A helical minibinder for an ABM domain-containing protein

A protein surface that mixes nonpolar side chains with carboxylates poses two problems at once: a partner must cover the first closely without stripping water from the second and giving nothing in return. The site considered here, on an ABM domain-containing protein from Actinomycetes, is of this kind. Its helices present methionine, leucine, proline, alanine and glycine among aspartate and glutamate residues.

Target sequence: MSTSQQIRGTARITIHEGRLEEFRRLAARCVEIVRAEEPGTLEYAFYLDADGTHWLVHERYRDSAAGLEHMDNIGALMEELSQVCTMTGEVCGTPSPELRAALEAGGVTVYEPADSAW

Starting binder, 64 residues: LKGYKFSKNETQAIVLALIKLLRENRKNGGKYRKEIIKILDFLAENPTMRKPAKKVREIFEEDQ

Here is the predicted structure of the unmutated complex.
Amino acid sequence: MSTSQQIRGTARITIHEGRLEEFRRLAARCVEIVRAEEPGTLEYAFYLDADGTHWLVHERYRDSAAGLEHMDNIGALMEELSQVCTMTGEVCGTPSPELRAALEAGGVTVYEPADSAW
Amino acid sequence: LKGYKFSKNETQAIVLALIKLLRENRKNGGKYRKEIIKILDFLAENPTMRKPAKKVREIFEEDQ
Repeated sequence: MSTSQQIRGTARITIHEGRLEEFRRLAARCVEIVRAEEPGTLEYAFYLDADGTHWLVHERYRDSAAGLEHMDNIGALMEELSQVCTMTGEVCGTPSPELRAALEAGGVTVYEPADSAW
Repeated sequence: LKGYKFSKNETQAIVLALIKLLRENRKNGGKYRKEIIKILDFLAENPTMRKPAKKVREIFEEDQ
């Protein structure tokens, strides 16, 4: 299976004052959806800093269709999340025109492959 | 339009919905062509949707 179709993403999250527990509940719901419904999501991992104020989510999708599926599945939760945290994101890869349009609409910066060791 | 500003989440949701509509239109031989054009023209009148609507229109034009 070629990795050239894969889409990698990072979400950078700042939790609003006093909203960590609600964020954790929403994040757990996102993880459950991915686990139950998204065989094309190859990585969906949450990381946090020492005081839990700043989080990273590392995402990896088999292809652009998998990325679009994830966006569809999570859409309602993203609105709820926007009330408890500020989120920015970036994507690396070569998304299909459809995925690129959806990412750009959400304010996500797309980085194209350049040079790599591999 | 009343000057509504679509949020990033709303804009993304609209684009995702439009992508689904374009897919249905491909499957049914173009049944919704006129409706899609009207929707895209309407959305493009809103400043926050103008660029997203243009991008979706470009995808639609490639479907021909």

All structures here are computed, and every verdict on binding is a prediction drawn from a modelled interface, not a measurement.

The binder meets the site with its first and third helices. Each round makes substitutions in the current lead, initially the starting design, and is judged against it. Substitutions always refer to the binder.

Round 1 makes I59V in the third helix, where Ile59 rests against the target's Pro97 and Glu98. The variant is less likely to bind, by the model, and is set aside. Valine still reaches Pro97 but not Glu98, suggesting that the one extra carbon of isoleucine helps fill the space between the proteins.

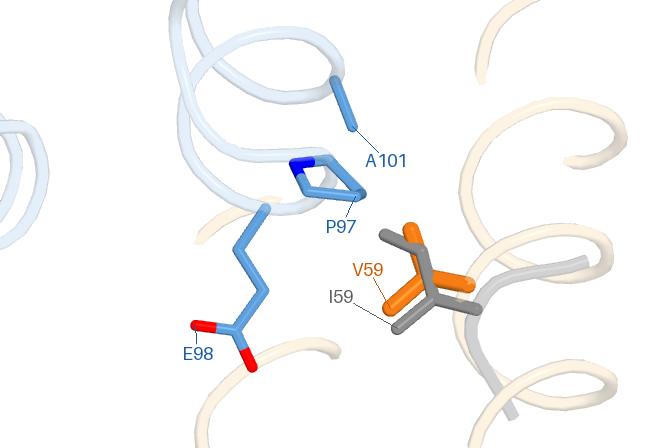
I59V near the target's Pro97, Glu98 and Ala101, with the old side chain gray, the new one orange and target residues blue. Dashes in these pictures mark polar contacts in a single prediction; the discussion ignores those that don't recur across predictions.

Round 2 tests K8I/Q12L in the first helix. Lys8 lies over the target's Gly106 and Gly107, while Gln12 touches Met71, Ala105 and Gly106 and hydrogen-bonds to the Ala102 backbone. The model finds binding about as likely as before, so the lead stands. Ile8 keeps Gly106, and Leu12 meets Met71 and Ala102, the latter no longer touched by the binder's Leu16. Nonpolar contact may roughly repay the lost hydrogen bond.

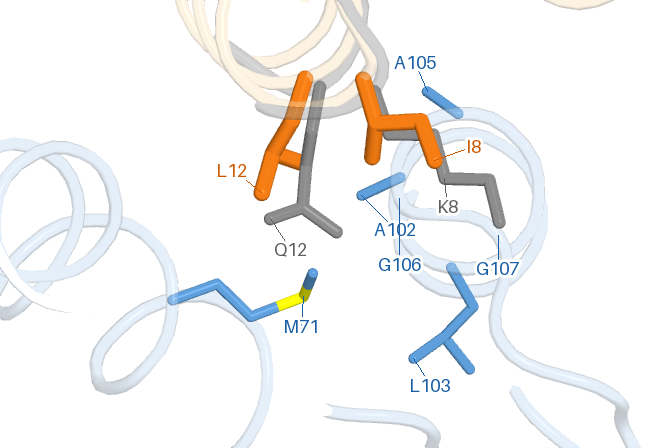
K8I/Q12L with the target's Met71, Ala102, Gly106 and Gly107.

In round 3, K8L/K55F replaces the lysine over the two glycines and a third-helix lysine that forms a salt bridge with the target's Glu104. Binding becomes less likely, by the model. Leu8 retains both glycines, and Phe55 leans on Ala101 and Glu104. The binder's Lys51 takes over the bridge and its Thr11 and Pro52 gain contacts with Ala105, but Asn9 loses a hydrogen bond to the target's Glu79. Removing the charge at 55 is a plausible cost.

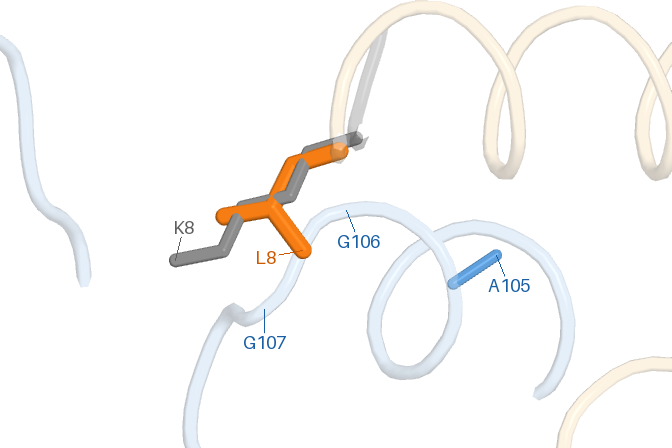
K8L beside the target's Ala105, Gly106 and Gly107.

Round 4 pairs Q12A/I19L, changing the glutamine bonded to the target's Ala102 and an isoleucine that lies along Glu98. The predicted chance of binding is essentially unchanged, and the lead is retained. Leu19 keeps the Glu98 contact, Ala12 only grazes Ala102, Ala105 and Gly106, and the Asn9 bond to Glu79 lapses. Neither hydrogen bond appears indispensable.

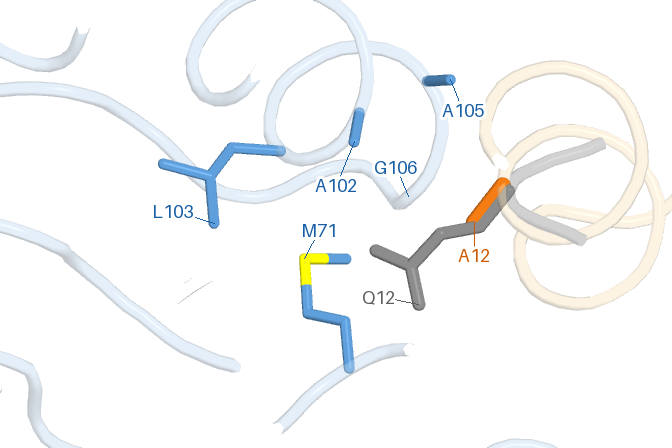
Q12A amid the target's Met71, Ala102, Ala105 and Gly106.

Round 5 introduces V15A/R26L. Val15 sits on the target's Ala101, Ala102 and Ala105, and Arg26 forms a salt bridge with Glu98. By the model, this design is far less likely to bind. Ala15 hardly reaches the alanines, and Leu26 has no lasting contact. A loosened nonpolar patch and a missing ion pair could each be responsible.

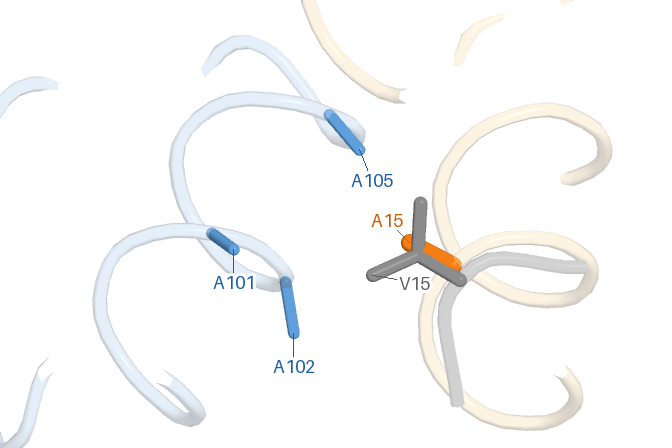
V15A facing the target's Ala101, Ala102 and Ala105.

Round 6 combines N9L/I59V. Asn9 hydrogen-bonds to the target's Glu79 and the Met78 backbone, and Ile59 covers Pro97 and Glu98. The model rates the pair less likely to bind. Leu9 trades its hydrogen bonds for nonpolar contact with Met78, and Val59 this time touches both Pro97 and Glu98. Since I59V is unfavorable alone, the leucine need not be at fault.

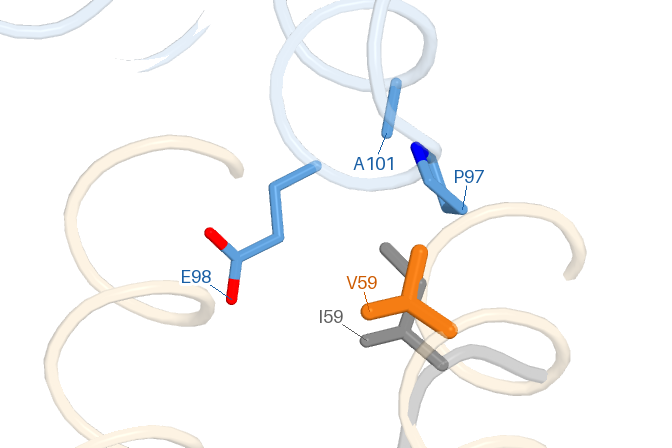
I59V next to the target's Pro97, Glu98 and Ala101.

Round 7, I19H/I59K, alters both isoleucines that lie against the target's Glu98. The result is much less likely to bind, by the model, which cannot place the binder reliably. There are thus no new contacts to read, but these positions may need hydrocarbon even though an acid is close by.

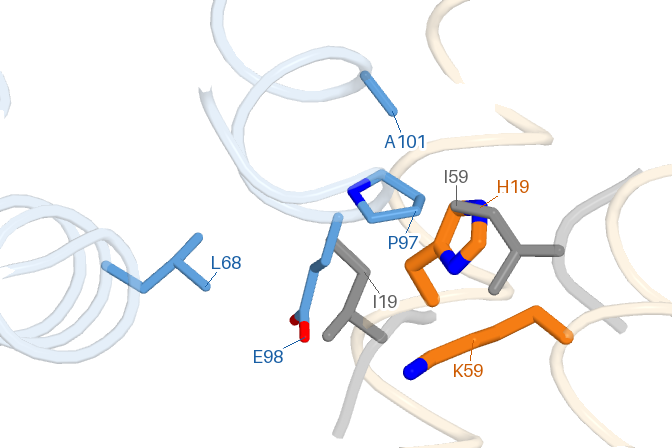
I19H/I59K with the target's Leu68, Pro97, Glu98 and Ala101.

In round 8, K8A/K20V removes the lysine over the glycines and the first-helix lysine paired with the target's Asp72. Predicted likelihood of binding drops sharply. Ala8 keeps Gly106, Val20 makes no steady contact, and Asn9 again releases Glu79. Because Lys8 is replaced without net harm in round 2, the broken Asp72 bridge is the stronger suspect.

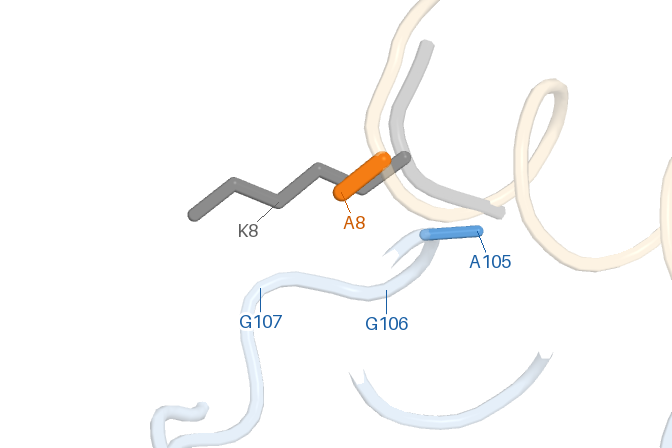
K8A by the target's Ala105, Gly106 and Gly107.

Round 9 brings K8P/T11R, where Lys8 covers the glycines and Thr11 touches the target's Ala105. This variant is more likely to bind, by the model, and becomes the current lead. Pro8 rests on Gly106, and Arg11 both lies against Ala105 and hydrogen-bonds to its backbone. The binder's Pro52 also reaches Ala105, while Gln12 keeps only Met71. Arginine is a long, flexible donor suited to an exposed carbonyl, though either substitution may contribute.

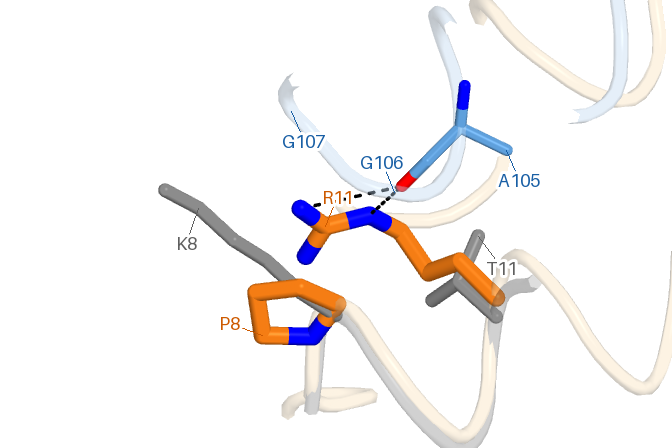
K8P/T11R at the target's Ala105, Gly106 and Gly107.

Round 10 applies V15I/K20F to the valine on the target's alanine patch and the lysine paired with Asp72. The model judges binding far less likely and finds no dependable arrangement for the complex. Isoleucine may crowd the patch, and phenylalanine cannot form an ion pair, but the two effects cannot be separated.

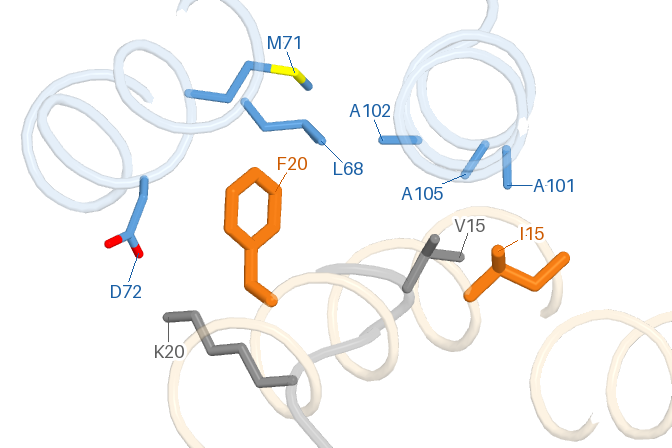
V15I/K20F with the target's Asp72, Ala101, Ala102 and Ala105.

Round 11 tests N9V/Q12A. In the current lead, Asn9 touches the target's Met78 and hydrogen-bonds to its backbone, and Gln12 touches Met71. Binding is more likely, by the model, and both substitutions are carried forward. Val9 settles against Met78 and Glu79, while Ala12 lightly brushes Met71, Ala102, Ala105 and Gly106. Compact nonpolar groups may fit here without the cost of desolvating two amides.

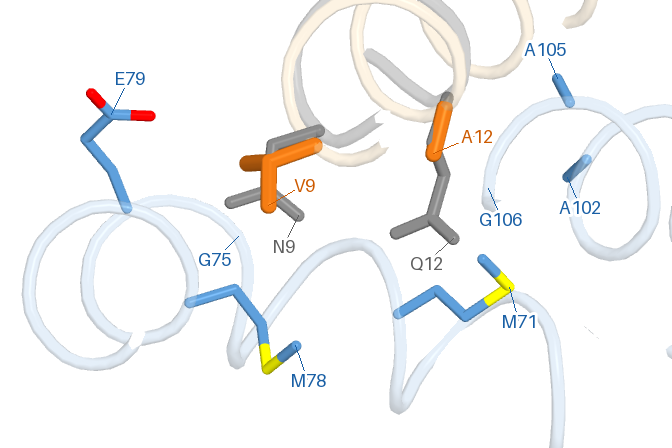
N9V/Q12A among the target's Met71, Met78, Glu79 and Ala102.

Round 12 makes R11Y/K20R, exchanging the arginine bonded to the target's Ala105 and the lysine bridged to Asp72. The design is much less likely to bind, according to the model. Arg20 preserves the bridge, but Tyr11 loses the backbone bond and only skims Ala105. The binder's contacts also shift elsewhere, with Lys51 replacing Lys55 at the target's Glu104. The change at 11 seems the likelier cause, although an arginine penalty at 20 is not excluded.

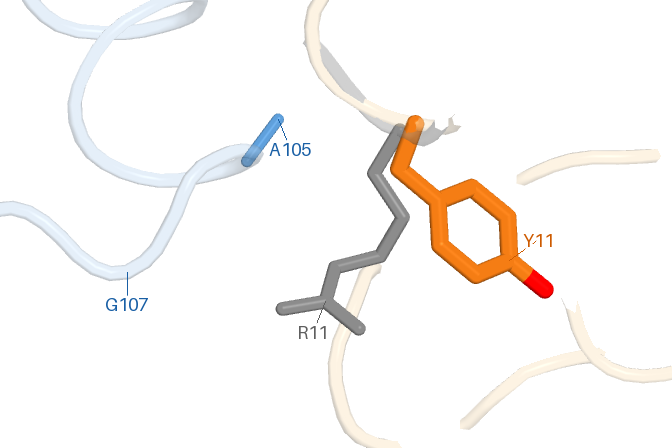
R11Y beside the target's Ala105 and Gly107.

In round 13, A12S/R26E changes the lightly touching alanine and the arginine paired with the target's Glu98. By the model, the likelihood of binding falls steeply. Ser12 gains a hydrogen bond to the Ala102 backbone, but Glu26 has no stable partner and Lys55 parts from the target's Glu104. Reversing a charge that faces an acid probably outweighs the new bond.

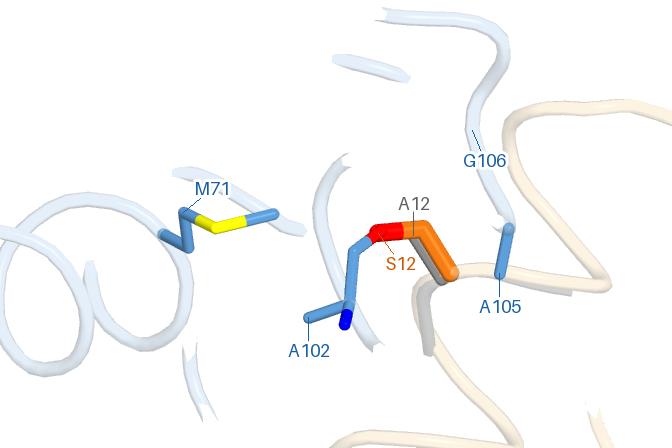
A12S with the target's Met71, Ala102, Ala105 and Gly106.

Round 14, K55H/I59F, revisits the third helix, where Lys55 pairs with the target's Glu104 and Ile59 covers Pro97 and Glu98. The variant is predicted to be less likely to bind. His55 hydrogen-bonds to Glu104 and both new rings reach Ala101, yet the binder's Arg26 loses its bridge to Glu98. Added surface apparently does not make up for lost ion pairs.

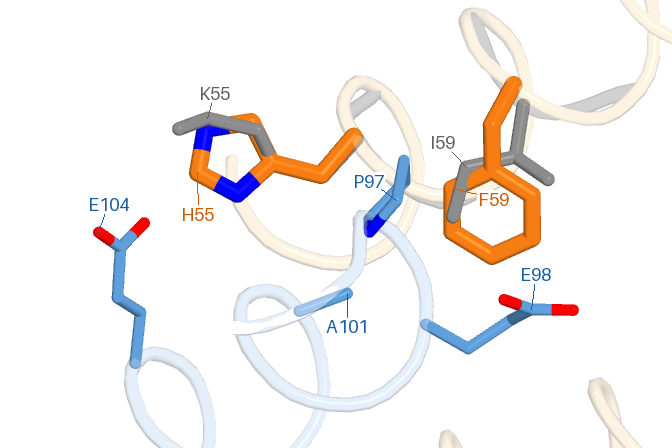
K55H/I59F against the target's Pro97, Glu98, Ala101 and Glu104.

Round 15 introduces V15W/R23V. Val15 occupies the target's alanine patch, and Arg23 makes glancing contact with Leu68. Binding is far less likely, by the model, and the binder's placement becomes uncertain. An indole is probably too large for the space valine fills, though losing a positive charge near this acidic site may also matter.

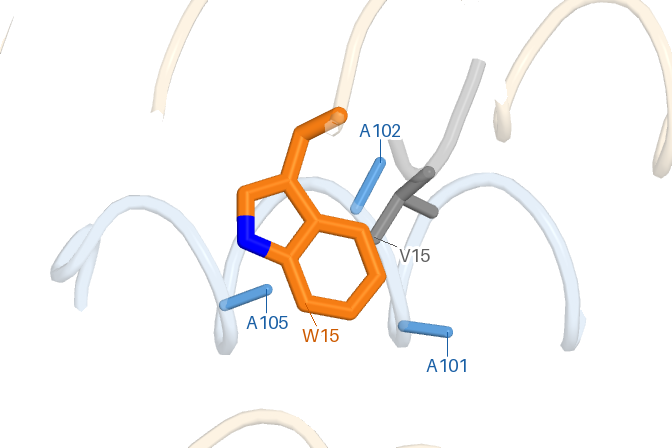
V15W over the target's Ala101, Ala102 and Ala105.

Round 16 makes A17E, at a first-helix position with no steady target contact. The model finds this design more likely to bind, and it becomes the current lead. Glu17 lies near the target's Asp72, a like charge, so the contacts do not explain the gain. An effect within the binder's own helix is possible but unproven.

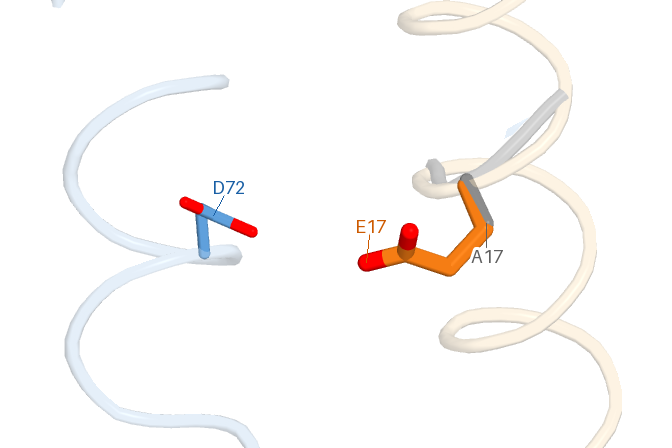
A17E near the target's Asp72.

Round 17 tests K2P/P8N. Lys2 lies in a loop with no lasting hold on the target, and Pro8 rests on Gly106. Binding is about equally likely, by the model, and the lead stays. Pro2 remains unengaged and Asn8 keeps Gly106. Proline thus seems optional at 8, which points tentatively to Arg11 as the source of the gain in round 9.

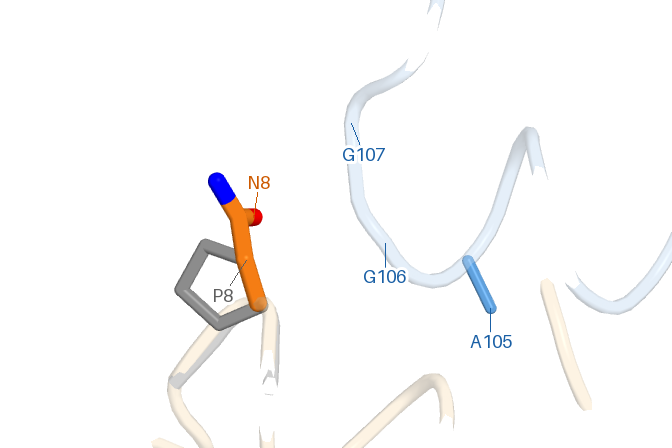
P8N by the target's Ala105, Gly106 and Gly107.

In round 18, K20P/P52S replaces the partner of the target's Asp72 and a third-helix proline that touches Ala105. The model makes binding less likely. Pro20 has no steady contact, Ser52 scarcely meets Ala105, and Glu17 is no longer near Asp72. The lost bridge is a probable cost, and proline may also strain the first helix.

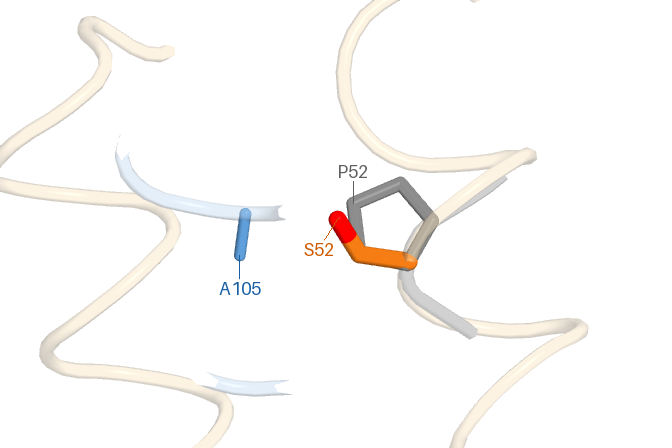
P52S next to the target's Ala105.

Round 19 pairs A12K/K55E, changing the alanine that brushes the target's Met71 and the lysine bridged to Glu104. This design is less likely to bind, by the model. Lys12 lies against Met71, Glu55 puts a negative charge beside Glu104, and the binder's Val9 loses Met78. Trading attraction for repulsion at 55 is a reasonable explanation, perhaps compounded by crowding at 12.

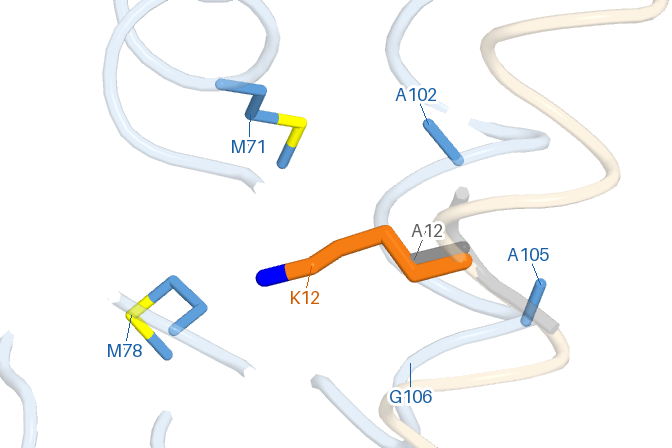
A12K among the target's Met71, Met78, Ala102 and Ala105.

The best design overall is the lead from round 16, carrying K8P/N9V/T11R/Q12A/A17E. By the model, it is far more likely to bind than the starting design, and its interface is predicted with confidence.

Final binder sequence: LKGYKFSPVERAAIVLELIKLLRENRKNGGKYRKEIIKILDFLAENPTMRKPAKKVREIFEEDQ

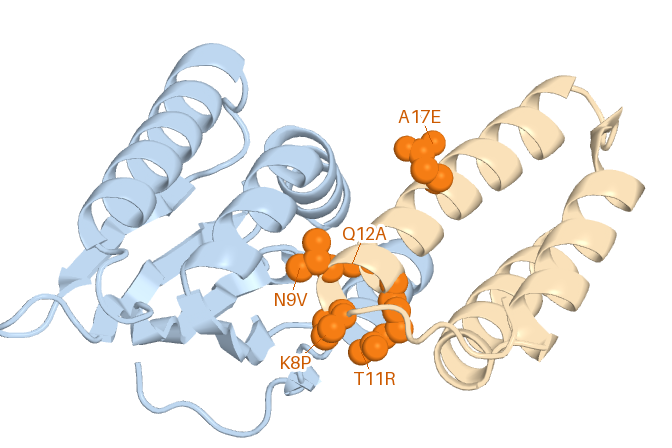
The final complex, with the target pale blue, the binder pale orange and side chains that differ from the start as orange spheres.

The predictions favor a closely fitted nonpolar center ringed by positive charge, although most of the evidence comes from paired substitutions. At the center, the binder's Val15 covers the target's Ala101, Ala102 and Ala105, and every design with a smaller or larger residue there fares much worse. Leu16, never varied, meets Met71 and Ala102. Position 19 takes isoleucine or leucine against Glu98, and position 59 prefers isoleucine to valine over Pro97. Valine at 9 with alanine at 12 suits the target's methionines, while position 8 accepts varied side chains.

Around this center, the model favors the binder's Lys20 opposite Asp72, Arg26 opposite Glu98 (joined by Arg23 in the final design) and Lys55 opposite Glu104. Arg11 supplies a hydrogen bond to the backbone of the target's Ala105, which Pro52 also touches. Glutamate at 17 is favored for reasons the contacts leave open. The predictions argue against removing or reversing the bridging charges, adding bulk at 15, and making positions 19 and 59 polar together.